User: The target is a pentacotripeptide-repeat region of PRORP domain-containing protein from Selaginella moellendorffii, and the binder is a nanobody.

Target: MNLGGVLADEITFTGVLTACNHLGLLAECWEFVLSMSADYHLAPAMEHYCSVVDILGRSGQLKNAEEIIRQEEEEQGSSSGAAAWRALLAASKMQKDGARAIRSARSVIRLDGGKSLPFIVSVGL

Starting design: DVQLVESGGGLVQPGGSLRLSCAASESISRHEFMAWYRQGPGEQRELVAVINSKFPPMYADSVKGRFTISRDNAKNMVYLLMSNLRPEDTAVYYCNRSRSQPWGQGTQVTVSS

Predicted starting complex, target first:
């Protein structure tokens, strides 16, 4: 089913946003977020913003990415927040933003109970 | 159905500034996102900026650092402050909630070349 009907749901939008992320299409990701809200009356959640955070991080917009994660965490709390912080951690290391990498790593550990610690150690934090 | 009316466009020289306004027919505080789009001659409408009350604004790379989106929920207004304008910014500017929602007439911005 395409995105034009009532059958479009959070899983459908998650799939489309993941595809946009793989292609690096920031504007298209935002177009889908806008559509979720205005056209389908679905409130985007952290998992939908993960793709946006990843694209912003890869493009060097680390402050904007972090602000999205923090703001959404405050409103919803999220079991999916660790994925967004992992994306920011990877991007922060790539961009050599050590302070942000440390903050991201602490948030990942806080949210997933330390499951990501081997990954964090392996990337040199 | 929200009605949106764009205004504030005009003719300006390169390096100049304009402030576009978008007046909404109902309270914009109920709409999580508001956006500005633009359409240059012979081009498709492109997303320029996105704002809501919860997240940092998004800007297209071509306008980042020069444009500022803002909103005033009490006045039901969305604004686009454009500075250091270039001929490439010449377009009809539209505000909307998403690409699939009804479009207003837009407001023409022309930057002399």
């Amino acid at each position: 089913m395409n995105l034009g009907g009532v059958l479009a749901d959070e899983i459908t939008f998650t799939g489309v946003l993941t595809a946009c992320n793989h292609l690096g299409l920031l504007a298209e990701c935002w177009e889908f977020v806008l559509s979720m809200s205005a056209d389908y009356h679905l409130a985007p959640a952290m998992e939908h913003y993960c793709s946006v955070v990843d694209i912003l991080g890869r493009s060097g917009q680390l402050k904007n990415a972090e602000e999205i994660i923090r703001q959404e965490e405050e409103e919803q709390g999220s079991s999916s927040g660790a994925a967004a912080w992992r994306a920011l951690l990877a991007a922060s290391k790539m961009q050599k933003d050590g302070a942000r990498a440390i903050r991201s790593a602490r948030s990942v550990i806080r949210l997933d109970g330390g499951k990501s610690l081997p990954f964090i150690v392996s990337v040199g934090l | 159905d929200v009605q949106l009316v764009e205004s504030g466009g005009g003719l300006v020289q390169p390096g100049g500034s304009l402030r576009l306004s978008c007046a909404a027919s109902e309270s914009i505080s109920r709409h999580e996102f508001m956006a500005w789009y633009r359409q240059g001659p012979g081009e498709q409408r492109e997303l320029v900026a996105v704002i809501n009350s919860k997240f940092p604004p998004m800007y297209a790379d071509s306008v980042k650092g020069r444009f500022t989106i803002s909103r005033d929920n009490a006045k039901n207004m969305v604004y686009l402050l454009m500075s250091n304008l270039r001929p490439e910014d010449t377009a009809v500017y539209y505000c909307n909630r998403s690409r699939s929602q009804p479009w207003g007439q837009g407001t023409q911005v022309t930057v002399s070349s």

How does the nanobody sit?

Model: It lies across a mostly helical surface. Numbered sequentially rather than by an antibody scheme, its Phe33, Leu47, Val50 and Met58 cover a hydrophobic patch around target Trp30 and Leu34. CDR3 meets target Glu31 and Asp39, while CDR2 reaches target Gln71, Glu72 and Glu75. All structures and outcomes here are computed predictions, not measurements.

User: What happens in the first trial, F33Y?

Model: It scores level with the start, which remains the baseline. Binder Phe33 rests against target Val33, Leu34 and Ser37. Tyrosine keeps these contacts, reaches target Trp30 and hydrogen-bonds to target Tyr49, without evident benefit.

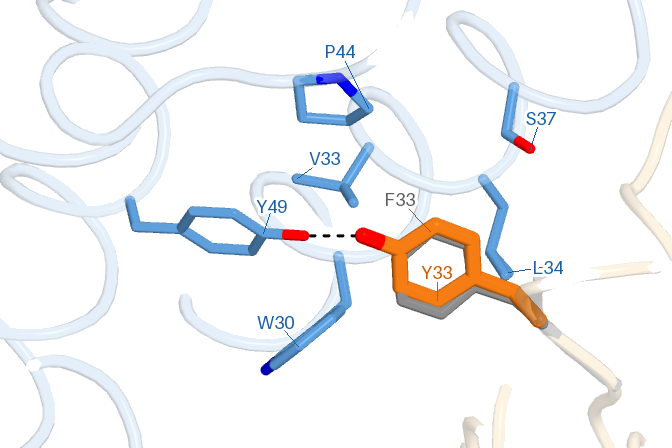
F33Y is shown with the old side chain gray, the new one orange and target residues, including Trp30, Leu34 and Tyr49, blue. The close-ups each come from a single predicted structure, whose polar contacts are dashed; some don't hold up in repeat predictions, and the text doesn't count them.

User: And F33I/M58W/R99K?

Model: This scores below the baseline. Binder Ile33 loses target Val33, and Lys99 touches target Glu31 without arginine's salt bridge. Either loss may outweigh the wider reach of binder Trp58, which adds target Leu26 and Ala27.

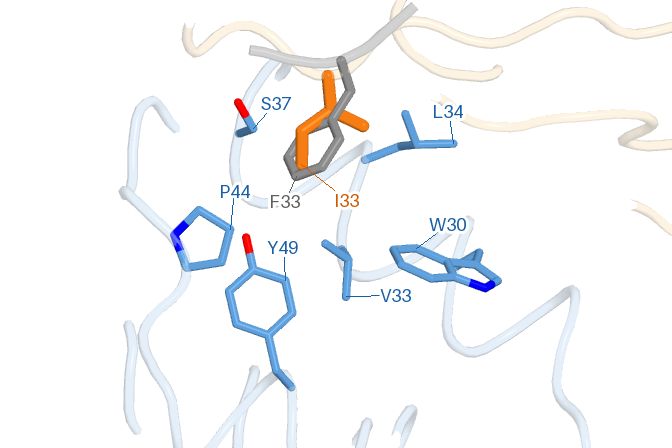
F33I is shown beside target Val33, Leu34 and Ser37.

User: What about E32D/S98E/S100G?

Model: A much weaker binder is expected, and it cannot be placed reliably. Binder Ser98 normally hydrogen-bonds to target Asp39, so glutamate could bring like charges together, though the other swaps may contribute.

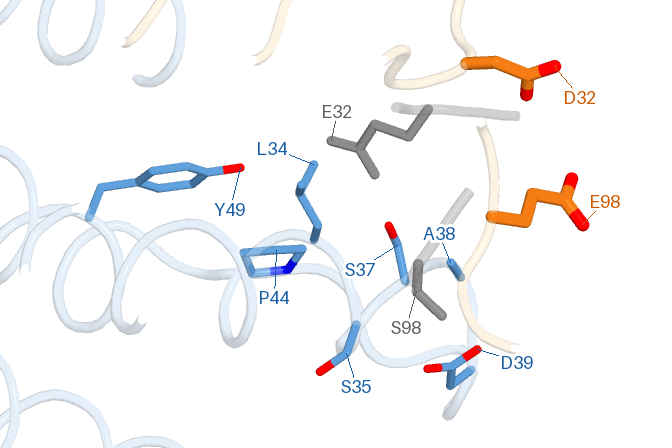
S98E and E32D appear with target Leu34, Ser37, Asp39 and Pro44.

User: What does E32R do?

Model: It scores above the baseline and is carried forward. Binder Glu32 only grazes target Ser37 and Pro44, and arginine finds no stable partner, although binder Phe33 gains target Tyr49. Direct contacts explain little; a positive charge may simply suit this acidic surface.

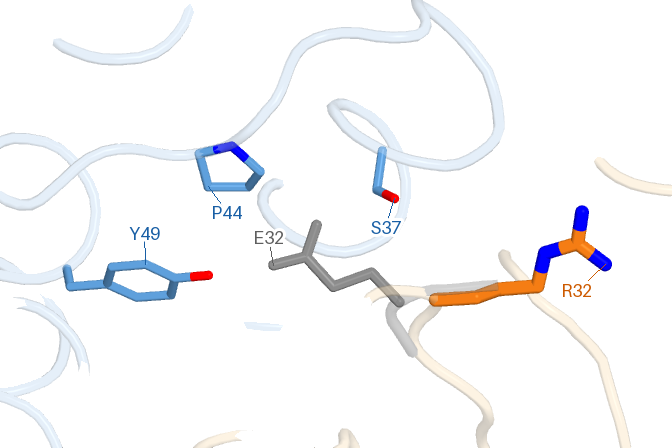
E32R is shown near target Ser37, Pro44 and Tyr49.

User: How does R97L fare?

Model: It scores far below the baseline, with no dependable binding arrangement. Binder Arg97 only brushes target Leu34 and Ala38, which hardly explains the drop. Its charge or its support of the loop may matter.

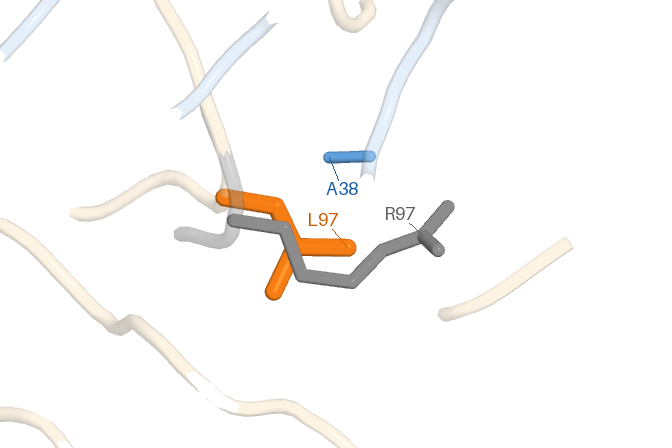
R97L is shown beside target Ala38.

User: And K54R?

Model: Predicted binding is about unchanged, so binder Lys54 stays. Lysine lies against target Glu75, while arginine adds salt bridges to target Glu72 and Glu75. Such pairs compete with water, which may limit their value here.

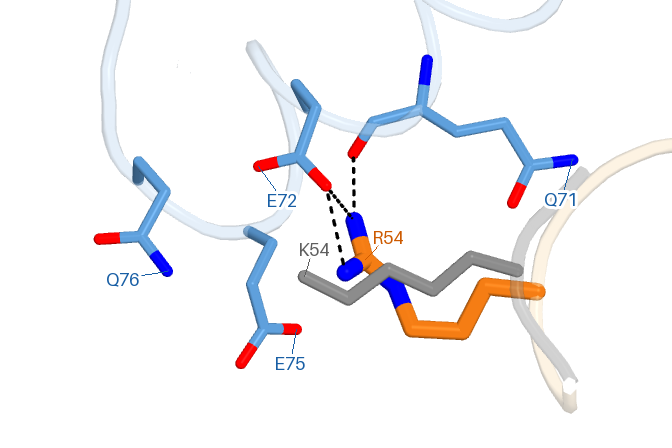
K54R appears with target Gln71, Glu72 and Glu75.

User: What about S53N?

Model: It scores about the same and is not kept. Neither side chain holds a lasting target contact, and binder Phe33 loses target Tyr49 at no apparent cost.

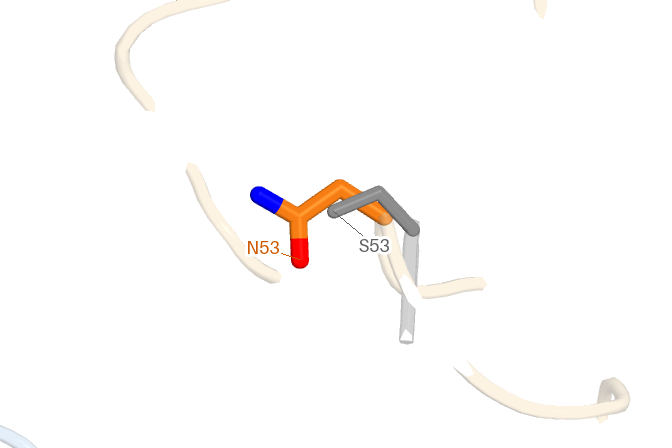
S53N is shown with no target residue near enough to draw.

User: What comes of K54L/R97M/R99K?

Model: It is expected to be a far weaker binder, and its placement is uncertain. The swaps replace binder Lys54 beside target Glu75, Arg99 in its salt bridge to target Glu31, and again Arg97. Lost positive charge is a plausible cause, but no swap is isolated.

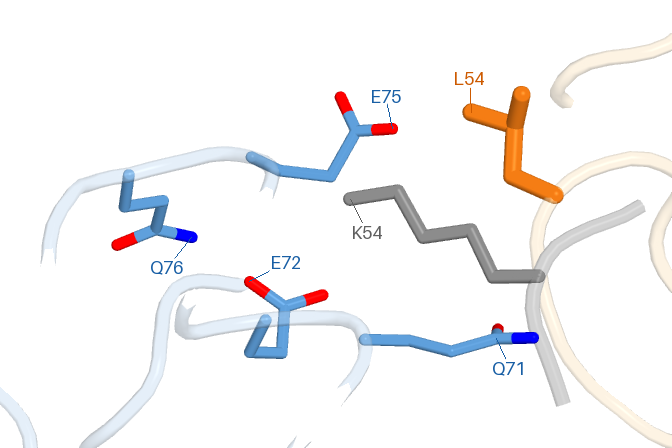
K54L is shown beside target Gln71, Glu72 and Glu75.

User: And S100Y?

Model: This trial ties with the baseline, which stands. Binder Ser100 skims target Asp39, and tyrosine sits more fully against it, but an aromatic ring probably offers a carboxylate little.

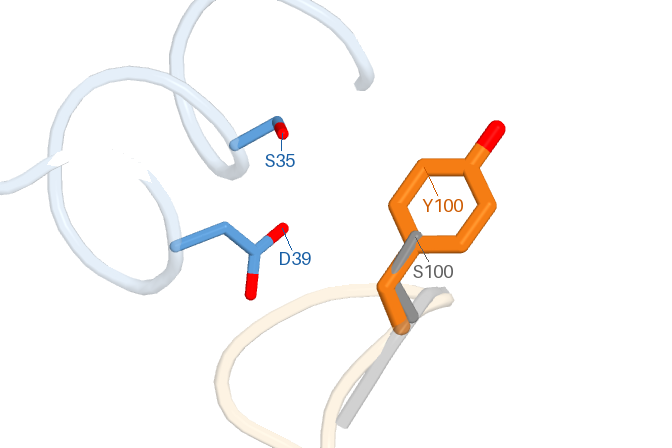
S100Y appears with target Ser35 and Asp39.

User: How about P57T?

Model: It is expected to be a stronger binder, and joins E32R in the baseline. Binder Pro57 has no consistent contact, whereas threonine settles against target Trp30 and Ile68. Binder Leu47 gains target Trp30 and Leu34, and binder Asn52 hydrogen-bonds to target Gln71. Meanwhile, binder Lys54, Phe55 and Pro56 ease away from target Glu75, Tyr49 and Glu67, respectively. Removing proline's backbone constraint may let CDR2 fit the hydrophobic patch better.

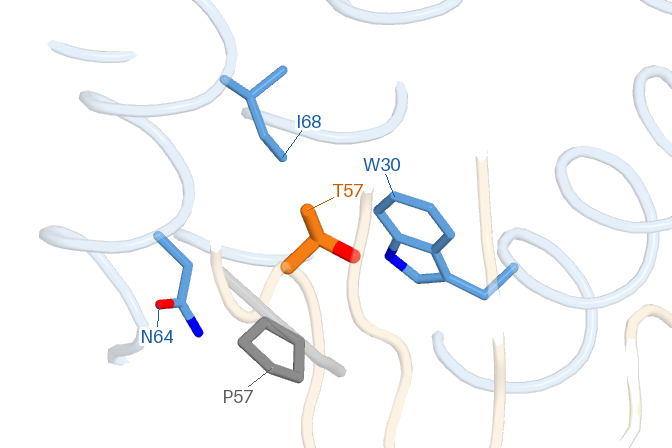
P57T is shown with target Trp30, Asn64 and Ile68.

User: What does F55W/P56A/R97N do?

Model: It scores far below the baseline and yields no trustworthy pose. Beforehand, binder Phe55 lies against target Glu67 and Gln71, Pro56 is peripheral, and Arg97 meets target Ala38. R97L makes losing arginine a suspect, though the CDR2 swaps could also hurt.

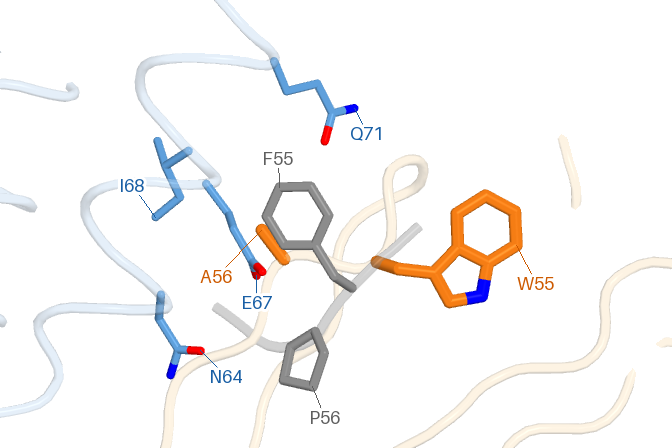
P56A and F55W appear near target Asn64, Glu67 and Gln71, with the variant laid onto the earlier design's pose.

User: And F55L/Y59G/S98T?

Model: It scores roughly level, leaving the baseline in place. Binder Leu55 keeps target Glu67 but loses Gln71. Binder Gly59 retains the hydrogen bond to target Gln61, which needs only its backbone. Binder Thr98 touches target Leu34 and Ala38 but drops the hydrogen bond to target Asp39; binder Ser100 forms one instead, perhaps compensating.

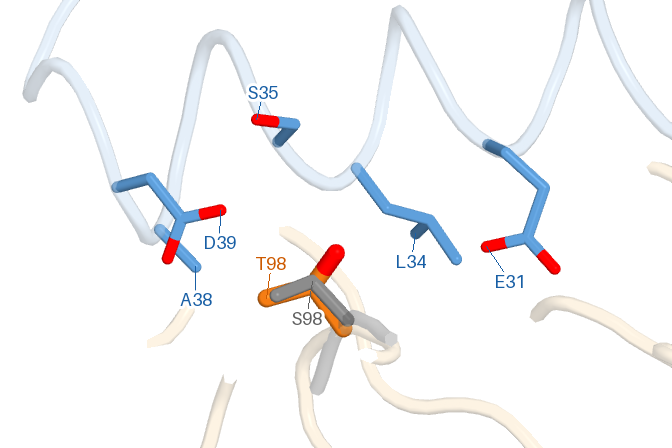
S98T is shown with target Leu34, Ala38 and Asp39.

User: What about R32D/F55I/T57P?

Model: A much weaker binder is predicted. In the current baseline, binder Arg32 forms salt bridges with target Glu72 and Glu75, which aspartate cannot make. Binder Pro57 gives up target Trp30 and Ile68, although Ile55 moves onto them. Undoing both earlier gains probably contributes.

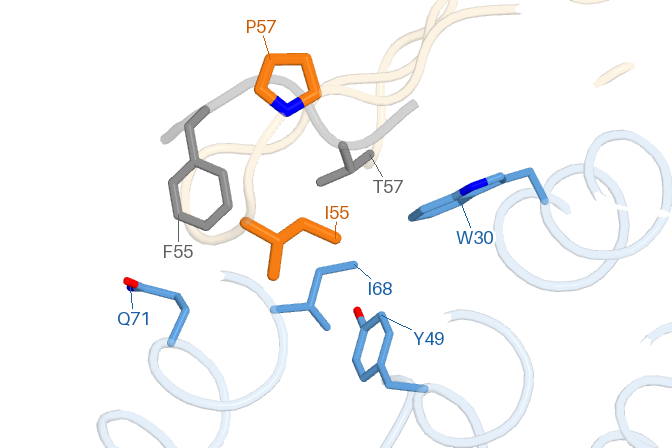
F55I and T57P appear with target Trp30, Tyr49 and Ile68, with the old binder laid onto the new pose.

User: And R32T alone?

Model: That scores far below the baseline. Threonine loses the salt bridges, binder Asn52 and Ser53 lose their hydrogen bonds to target Gln71, and binder Thr57 leaves target Trp30. A neutral residue seems insufficient here, and arginine may also help hold CDR2 in position.

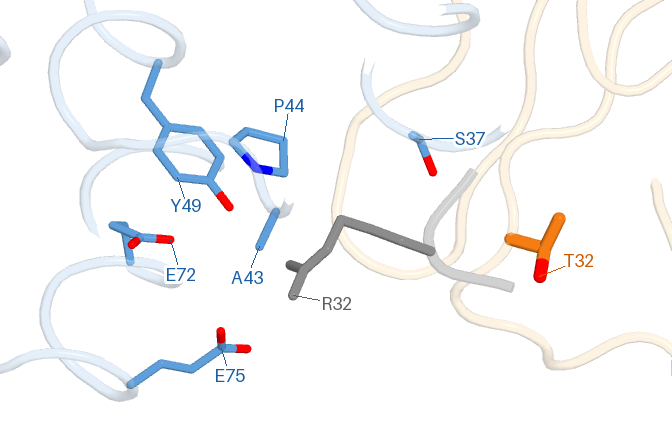
R32T is shown with target Ser37, Tyr49, Glu72 and Glu75.

User: What happens with S98A?

Model: It is expected to be a far weaker binder, with no convincing placement. Binder Ser98 touches target Leu34 and hydrogen-bonds to target Asp39. Alanine lacks the hydroxyl, which seems important, although the threonine variant suggests that this particular bond can be replaced.

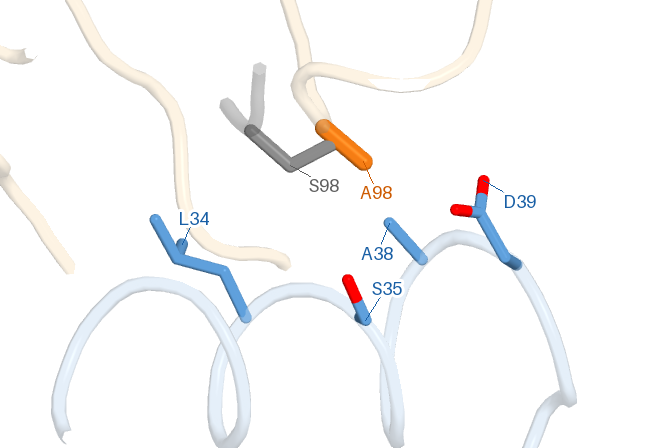
S98A appears beside target Leu34, Ala38 and Asp39.

User: How does N52R/S53R/Y59F fare?

Model: It scores above the baseline, and all three swaps carry forward. Binder Asn52 and Ser53 had hydrogen bonds to target Gln71. Now Arg52 pairs with target Glu72 and Glu75 and hydrogen-bonds to target Tyr49, while Arg53 also pairs with Glu75. Binder Phe59 keeps the backbone bond to target Gln61. Charge complementarity is the likely reason, though no single swap can be credited.

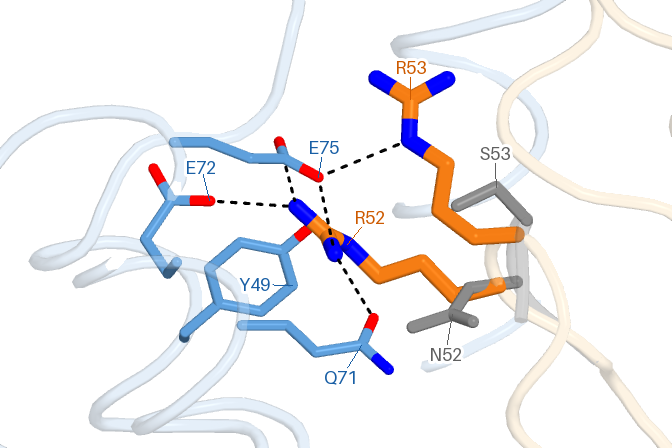
N52R and S53R are shown with target Tyr49, Gln71, Glu72 and Glu75.

User: And F33I/F55H/F59L?

Model: This scores below the baseline and is dropped. Binder Phe33 spans target Trp30, Val33, Leu34, Ser37 and Pro44, while isoleucine keeps only Leu34. Binder His55 scarcely reaches target Glu67 and Gln71, and Leu59 loses the bond to target Gln61. Any of these losses could matter.

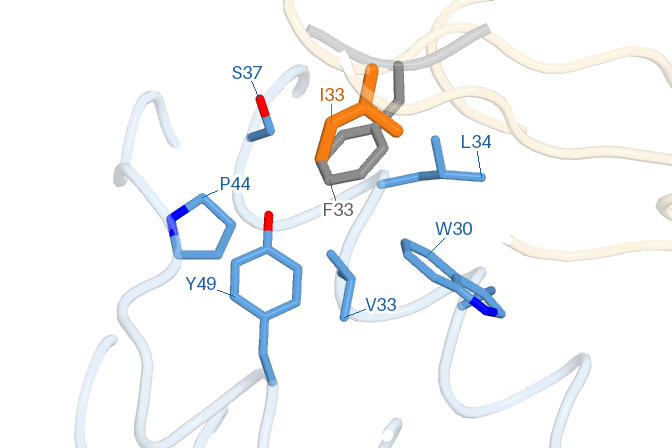
F33I appears with target Trp30, Val33, Leu34, Ser37 and Pro44.

User: Which design is best overall?

Model: The one carrying E32R/N52R/S53R/P57T/Y59F, which scores far above the start and has a confidently predicted interface.

Final design: DVQLVESGGGLVQPGGSLRLSCAASESISRHRFMAWYRQGPGEQRELVAVIRRKFPTMFADSVKGRFTISRDNAKNMVYLLMSNLRPEDTAVYYCNRSRSQPWGQGTQVTVSS

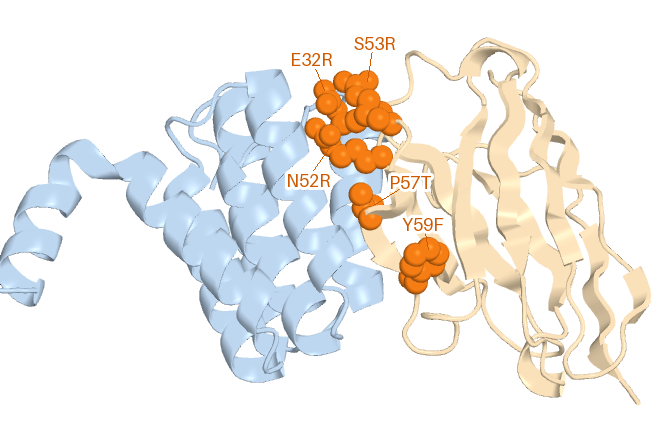
The final complex shows the target in pale blue and the binder in pale orange, with side chains that differ from the start as orange spheres.

User: What does this target want from a binder?

Model: The predictions favor a covered hydrophobic center with positive and polar partners around it. Binder Phe33, Leu47, Val50, Thr57 and Met58 cover the patch around target Trp30 and Leu34. An aromatic ring appears to suit binder position 33, and threonine is preferred to proline at 57.

Target Glu72 and Glu75 favor arginines, supplied by binder Arg32 and the jointly introduced Arg52 and Arg53. Extra salt bridges do not always help, as K54R shows. Target Glu31 is met by binder Tyr37 and Arg99, and target Asp39 by binder Ser98 and Gln101. A small hydroxyl-bearing side chain seems best at binder position 98. Binder Arg97 is worth keeping despite its modest contact, since every variant without it scores far lower.

The predictions disfavor giving up Arg32 or stripping the hydroxyl from binder position 98. Less certainly, because those swaps come in combinations, they also argue against isoleucine at binder position 33, lysine at 99, and acidic side chains facing the target's carboxylates.